# Shaping a minibinder for an N-acetyltransferase domain

How does a small protein grip a surface where greasy and charged side chains sit side by side? The site on this target, an N-acetyltransferase domain-containing protein, is mostly helical and mixes leucines and small residues with acids and arginines. Covering nonpolar surface is generally favorable, but stripping water from a charge is costly unless a partner replaces it.

The target sequence: MEQIQELESARLRLRPWRDTDLAEFAAMCADPQVMRYFPKSLSRLESASVIGRFRGHFAEHGYGFWAVERKDTGAFIGFTGLSQIGFKAHFAPAVEIGWRLDPKHWGVGYASEAAWAVLRCAFDRLALDQVVSFTTEANVPSQKVMQAIGMQRDMAGDFEHPGLEPGHPLSKHVLYRISRAQWLETLHG

The starting binder, 63 residues long: NYLKTGMTKEDVEELLSKLAGMAVREELSHEGVWIFEQLISAFINGDEDKVDKYIIMIRELFK

This is the structural model for those sequences.
């Protein structure tokens, strides 16, 4: 089994998933506040299957969605990472960046901090040319994180998520992009 | 028994709990995780025919 590389930021450790993460992750995924911009909350069993998928992505690609832990307390606070796009879209094939954190840990910049460490991995270690992110139009908080890490909205890139029925309130998504060149400019700026 | 495979609801819940542990511990293949997800959905929706189908599929995977 290939060793999963951990990532770090000033306050956070991005690490392999553990058996003990399920309880806290499932509580997050059952929370309507956390799942506001997703089609439904998840049961504990569904949350376990999500962790299984995330670990499988690491096994297949060498990267994925990391479990995020606070260095000061050791607390699991959610996930951040990279994923191959598994659906047809005008921007596929592509690697997406995403995050989801427990509301108890919002408001202190953790999502941006973790996502920035992930972008460094994407561009430095994985040598990717571009990373994308997408969310519903209503998910302004996530879009602010995308902007904070230097991503730019692709104004021509709006799309209907193929995993949802046409006309579903959450089907319309906005697309953000960042190239390696743009990332390097952020570092020097 | 509520299923053609002879399993009760409690039997299916126990199987799902075992599969959840296996998924979290990375003890299921990609196909195994997919079948597990389908079984969860079928069970939650009360679709007994699909529950039986995915139980059969998971059993075949473990042969």
């Amino acid at each position: 089994m290939e060793q999963i590389q951990e990532l770090e930021s000033a306050r956070l450790r991005l690490r392999p998933w553990r058996d003990t993460d399920l309880a806290e992750f499932a509580a997050m995924c059952a929370d309507p506040q956390v799942m506001r911009y997703f089609p439904k909350s998840l049961s504990r069993l569904e949350s376990a299957s999500v962790i299984g998928r995330f670990r499988g992505h690491f096994a297949e690609h060498g990267y994925g969605f990391w479990a995020v832990e606070r260095k000061d307390t050791g607390a699991f606070i959610g996930f951040t990472g990279l994923s191959q796009i598994g659906f047809k879209a005008h921007f596929a094939p592509a690697v997406e960046i995403g995050w989801r954190l427990d509301p108890k840990h919002w408001g202190v910049g953790y999502a941006s901090e973790a996502a920035w460490a992930v972008l460094r991995c994407a561009f430095d270690r994985l040598a990717l040319d571009q990373v994308v992110s997408f969310t519903t139009e209503a998910n302004v908080p996530s879009q602010k994180v995308m902007q904070a890490i230097g991503m730019q909205r692709d104004m021509a890139g709006d799309f209907e998520h193929p995993g949802l029925e046409p006309g579903h309130p959450l089907s319309k998504h906005v697309l953000y992009r960042i190239s390696r060149a743009q990332w390097l400019e952020t570092l020097h700026g | 028994n509520y299923l053609k495979t002879g399993m009760t609801k409690e039997d299916v819940e126990e199987l799902l709990s075992k599969l959840a542990g296996m998924a979290v511990r990375e003890e299921l293949s990609h196909e195994g995780v997919w079948i597990f997800e389908q079984l969860i959905s079928a069970f939650i929706n009360g679709d007994e025919d699909k529950v039986d189908k995915y139980i059969i599929m998971i059993r075949e995977l473990f042969k």

All structures and binding effects described here are computed, not measured. Each variant makes one substitution in the working design, the best so far, and is compared with it.

## Ile44 to Arg

Binder Ile44, on helix 2, only grazes target Glu46. What happens if it becomes arginine?

Prediction: The modelled interaction gets much stronger, and Arg44 enters the working design. It forms a salt bridge with Glu46, while binder Phe36 gains contact with target Leu45. The new charge pair probably outweighs any repulsion from nearby target Lys40.

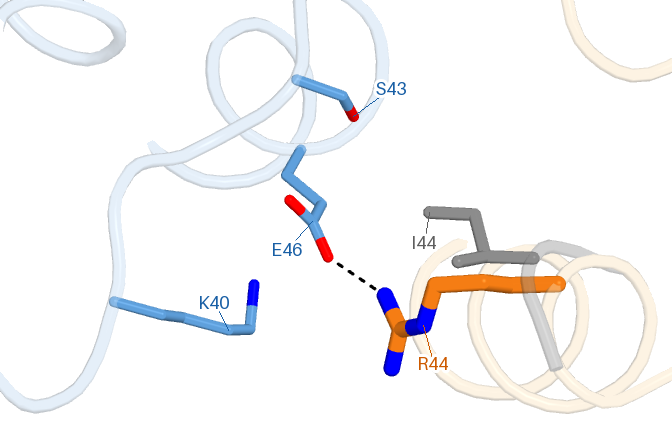
Ile44 to Arg, with the old side chain gray, the new one orange, and target Lys40, Ser43 and Glu46 blue. Dashes in these pictures mark polar contacts in a single prediction; the discussion ignores those that don't recur across predictions.

## Ile40 to Arg

One turn away, binder Ile40 rests against target Leu45 and Glu46. How does arginine fare here?

Prediction: Binding is predicted to be far weaker, and no reliable bound arrangement emerges. Although an acid is close, this position probably needs a nonpolar side chain to cover Leu45.

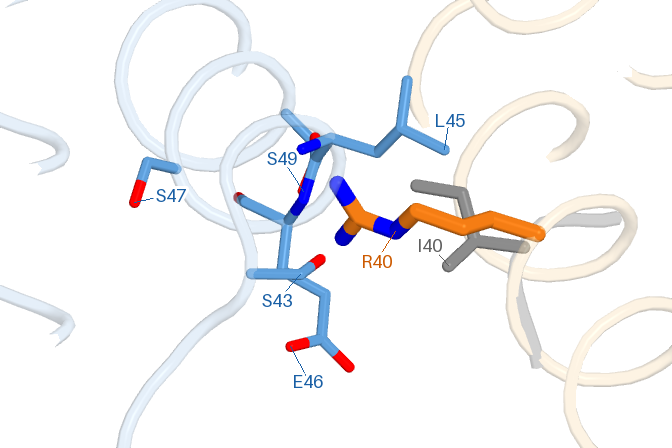
Ile40 to Arg, overlaid on the earlier design's pose, with target Leu45, Glu46 and Ser49.

## Glu37 to Ser

Binder Glu37, on helix 2, hydrogen-bonds to target Ser49 and forms a salt bridge with target Arg53. What does serine do in its place?

Prediction: The predicted effect is strongly negative. Ser37 merely brushes Ser49, and both polar links disappear. Serine apparently lacks the reach and charge to serve these two partners.

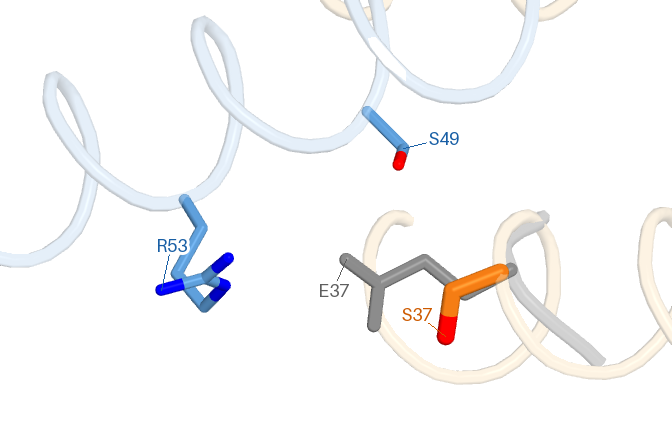
Glu37 to Ser, with target Ser49 and Arg53.

## His30 to Pro

Binder His30, early in helix 2, has only glancing contact with target Glu60. What follows from a proline?

Prediction: This variant is far inferior by the score. Pro30 makes no lasting target contact, and binder Phe36 leaves target Leu45. Proline may constrain the backbone unfavorably, but the contacts do not explain so large a drop.

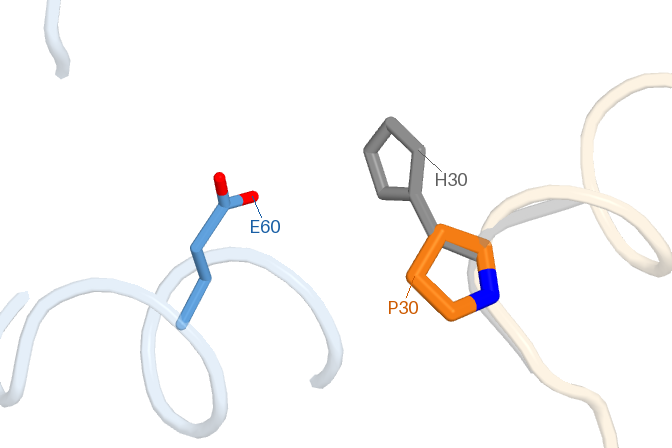
His30 to Pro, with target Glu60.

## Val24 to Met

On helix 1, binder Val24 nestles among target Asp19, Leu22, Ala48 and Ile51, with a backbone hydrogen bond to target Arg55. How does methionine compare?

Prediction: Computed affinity is much lower. Met24 keeps the same partners, but contacts shift elsewhere. Binder Ala20 gains target Leu45, and binder Glu26 trades its Arg55 salt bridge for a hydrogen bond to the backbone of target Gly56. Binder Val33 and Glu37 lose their packing against target Gly52 and Arg53, respectively. The longer side chain may be nudging helix 2 out of place.

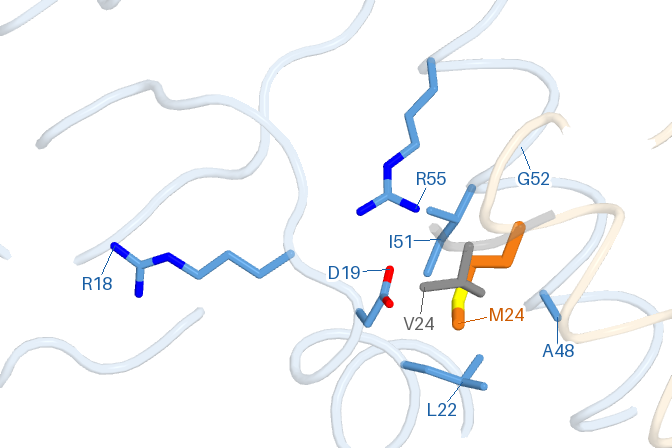
Val24 to Met, with target Asp19, Leu22, Ala48, Ile51 and Arg55.

## Leu16 to Val

Binder Leu16, on helix 1, lies against target Leu45. Does a change to valine matter?

Prediction: The modelled interaction gets much weaker. Val16 still meets Leu45, although binder Phe36 no longer does. Valine is shorter and less suited to helices, so poorer coverage or a less stable helix could be responsible.

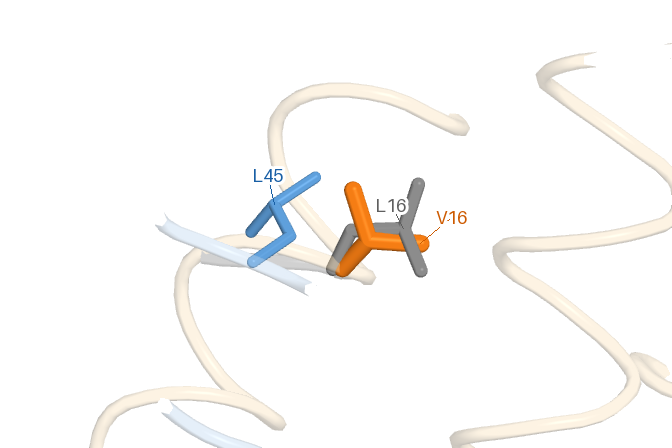
Leu16 to Val, with target Leu45.

## Arg25 to Tyr

At the end of helix 1, binder Arg25 lightly touches target Asp19 and Arg55. What does tyrosine bring?

Prediction: Affinity is predicted to be far lower, and the binder's placement becomes uncertain. Losing a positive charge near Asp19 may matter, as may the ring's bulk, but such faint contacts leave the cause open.

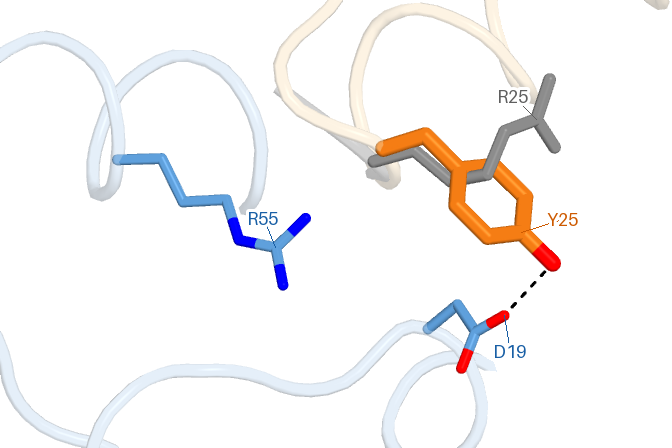
Arg25 to Tyr, with target Asp19 and Arg55.

## Ala23 to Ile

Binder Ala23, on helix 1, just reaches target Ala48 and Gly52. What comes of the larger isoleucine?

Prediction: The computed effect is large and negative, with no dependable model of the complex. Small residues let helices approach closely, and a branched side chain plausibly holds them apart.

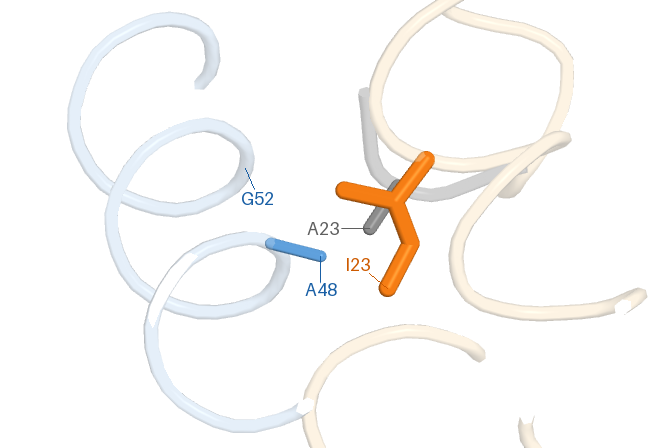
Ala23 to Ile, with target Ala48 and Gly52.

## Phe36 to Lys

Binder Phe36, on helix 2, covers target Leu45 and Ser49. How does the interface respond to lysine?

Prediction: Modelled binding is much weaker, and no convincing pose is found. A flexible, charged chain is probably a poor replacement for a broad nonpolar ring beside Leu45.

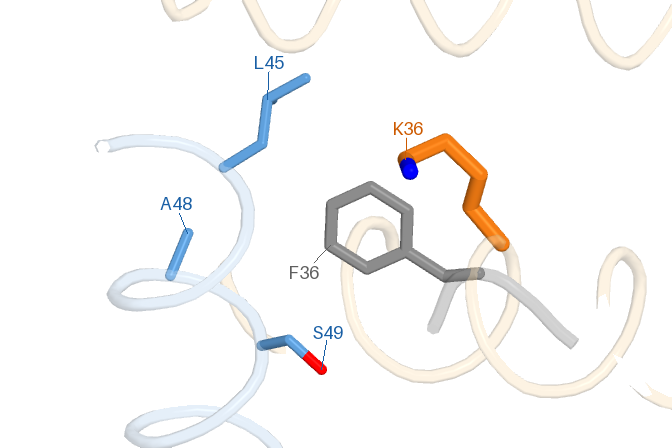
Phe36 to Lys, with target Leu45, Ala48 and Ser49.

## Ile40 to Trp

Return to binder Ile40, which sits against target Leu45 and Glu46. What if it becomes tryptophan?

Prediction: By the score, the variant is greatly inferior, and it cannot be placed reliably. The double ring may be too bulky. Together with the arginine result, this suggests that the position needs moderate size as well as nonpolar character.

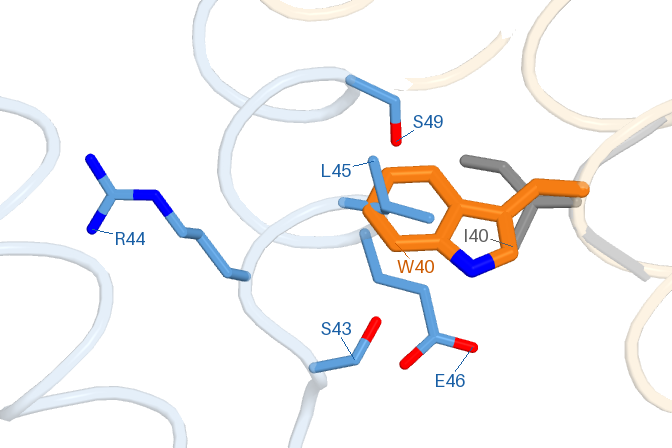
Ile40 to Trp, overlaid on the earlier design's pose, with target Leu45, Glu46 and Ser49.

## Phe36 to Val

The ring of binder Phe36 spans target Leu45 and Ser49. What is the effect of valine, which is also nonpolar?

Prediction: Expected affinity is much lower, and the bound geometry is unresolved. Since both lysine and valine fare poorly, the ring's shape and reach probably count alongside its greasiness.

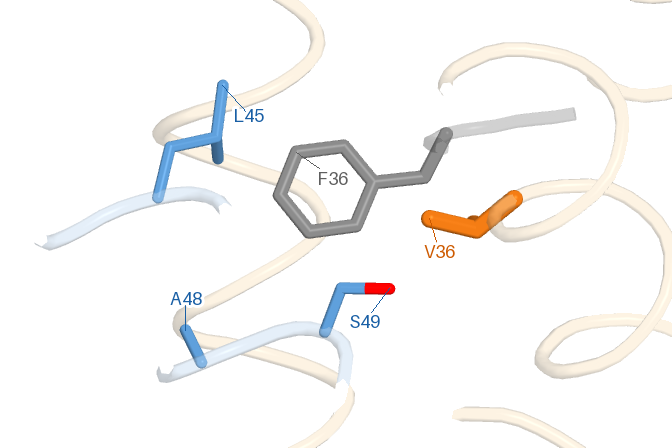
Phe36 to Val, with target Leu45, Ala48 and Ser49.

## Leu61 to Asp

Binder Leu61, on helix 3, has no persistent contact with the target. Does aspartate make a difference?

Prediction: Computed binding is about the same, and Leu61 stays. Asp61 is also away from the target, which likely explains the tolerance. Binder Phe36 loses target Leu45 here too, so that loss alone is a poor explanation for the drops with Pro30 and Val16.

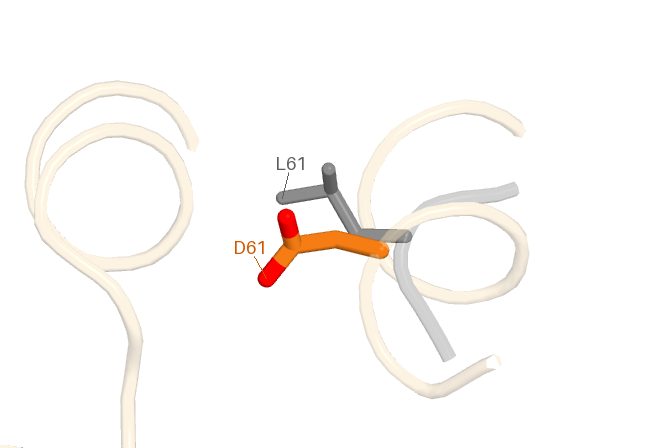
Leu61 to Asp, with no target residue near enough to draw.

## Ala20 to Ser

Binder Ala20, on helix 1, skims target Leu45 and Ala48. What does serine's added hydroxyl do?

Prediction: The modelled interaction gets far weaker. Ser20 lightly touches the same pair, plus target Leu22. The contacts change little, but a hydroxyl among these nonpolar side chains may give up water without gaining a hydrogen-bond partner.

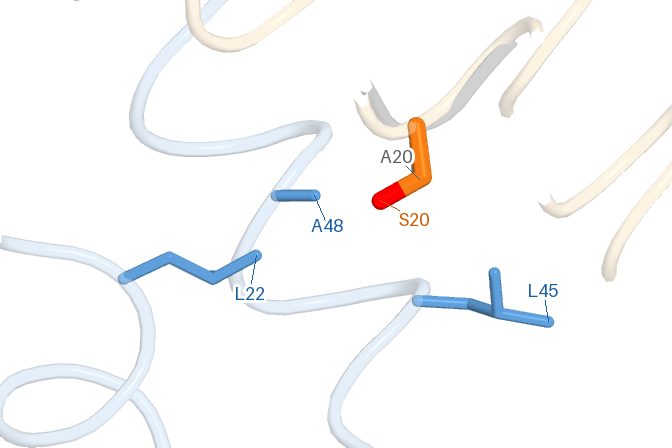
Ala20 to Ser, with target Leu22, Leu45 and Ala48.

## Glu26 to Gly

In the loop after helix 1, binder Glu26 leans on target Arg55 and forms a salt bridge with it. What happens with glycine?

Prediction: Affinity is predicted to be higher, and Gly26 joins Arg44 in the working design. It hardly touches Arg55, and binder Phe36 and Glu37 lose packing against target Leu45 and Arg53, respectively. These losses do not explain the gain. Perhaps glycine allows a more comfortable turn, worth more than an exposed salt bridge.

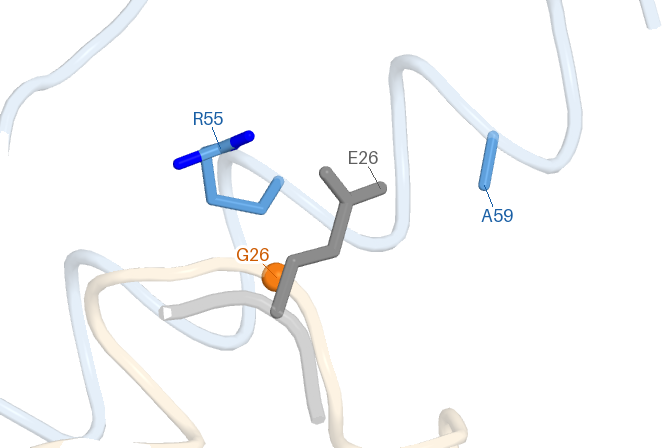
Glu26 to Gly, with target Arg55 and Ala59.

## Leu16 to Arg

Binder Leu16 still meets target Leu45 in the updated working design. How does arginine compare?

Prediction: The computed effect is sharply negative, leaving no trustworthy pose. Arginine brings a charge to a nonpolar contact. With valine also disfavored, leucine seems to offer both suitable chemistry and suitable length.

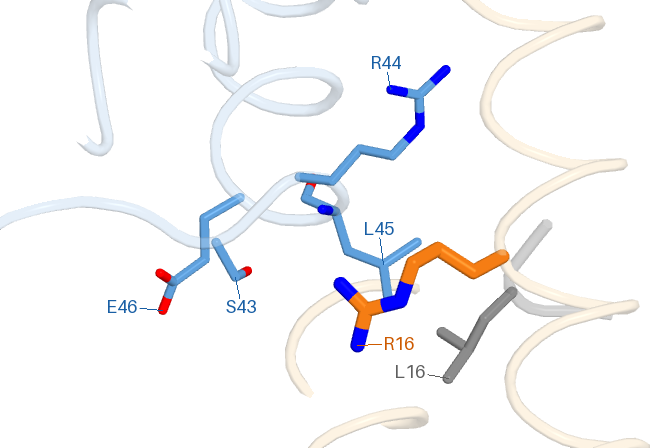
Leu16 to Arg, overlaid on the earlier design's pose, with target Ser43, Arg44, Leu45 and Glu46.

## His30 to Asp

Binder His30 now makes no consistent target contact. What does an aspartate change?

Prediction: Modelled affinity is essentially unchanged, so His30 remains. Asp30 sits near the like charge of target Glu60, while binder Phe36 and Glu37 regain packing against target Leu45 and Arg53. These effects may be small or may cancel. The tolerance suggests that proline's penalty comes from proline itself rather than from losing histidine.

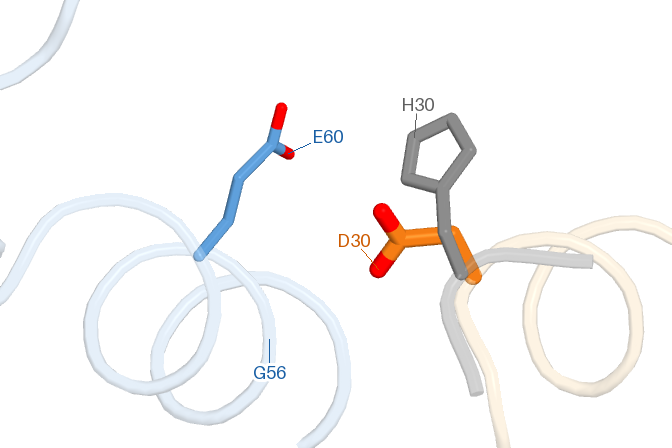
His30 to Asp, with target Gly56 and Glu60.

## Gly21 to Met

Binder Gly21, on helix 1, has no regular partner on the target. What follows if it becomes methionine?

Prediction: The variant is roughly level by the score, and Gly21 is kept. Met21 reaches target Asp19, and binder Arg25 forms a salt bridge with that same acid. These added contacts may be too exposed to water to contribute much.

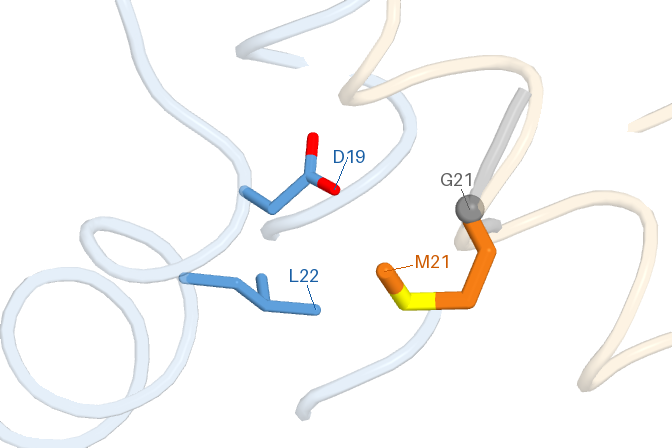
Gly21 to Met, with target Asp19 and Leu22.

## Val33 to Ile

Binder Val33, on helix 2, sits over target Gly52. Does isoleucine's extra carbon matter?

Prediction: The predicted effect is about neutral, and Val33 stays. Ile33 contacts both Gly52 and target Arg53. There appears to be room for the extra carbon, but little reward for it.

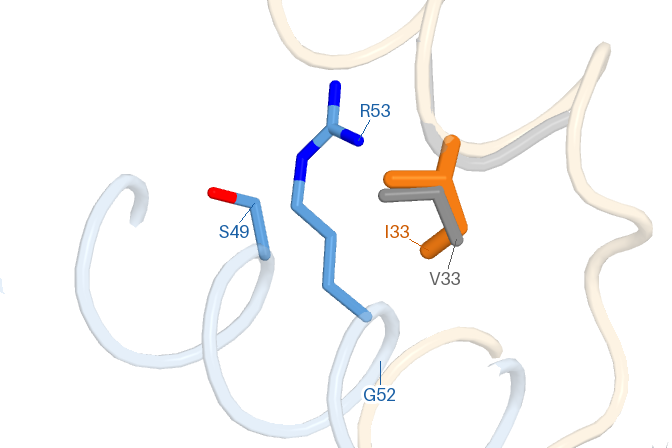
Val33 to Ile, with target Ser49, Gly52 and Arg53.

## The design with Ile44 to Arg and Glu26 to Gly

The best design in the series carries these two substitutions. Its predicted binding is far stronger than that of the starting binder, and its interface is modelled with confidence.

The final sequence: NYLKTGMTKEDVEELLSKLAGMAVRGELSHEGVWIFEQLISAFRNGDEDKVDKYIIMIRELFK

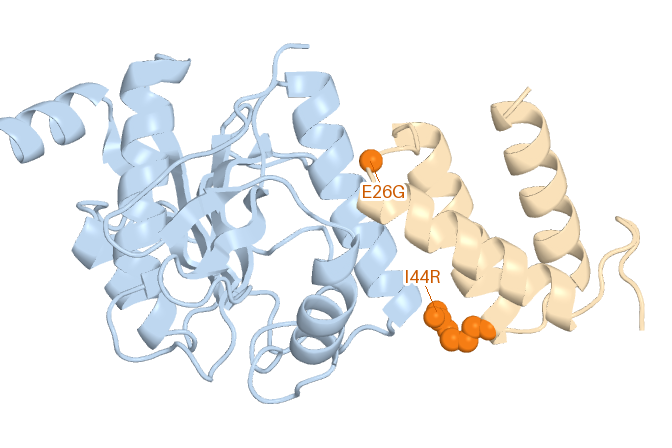
The whole final complex, with the target pale blue, the binder pale orange, and the substitutions Ile44 to Arg and Glu26 to Gly marked by orange spheres.

## What does this target want from a binder?

The predictions favor a closely fitted nonpolar center. Binder Leu16 and Ile40 cover target Leu45, binder Phe36 lies over target Ala48 and Ser49, and binder Val24 fits among target Asp19, Leu22, Ala48 and Ile51. Every replacement tried at these four positions, whether larger, smaller or charged, greatly weakens predicted binding. Nearby, alanine is favored over a hydroxyl at binder position 20 and over added bulk at 23, while either valine or isoleucine serves at 33.

Around that center, the predictions favor long side chains of complementary charge: binder Glu37 for target Arg53 and its neighbor Ser49, binder Arg44 for target Glu46, and probably binder Arg25 near target Asp19. Yet glycine is preferred to a salt-bridging glutamate at binder loop position 26, so a contact does not always earn its place. The computed results advise against proline at binder position 30, tyrosine at 25, charge over target Leu45, and resizing the side chains at the nonpolar center.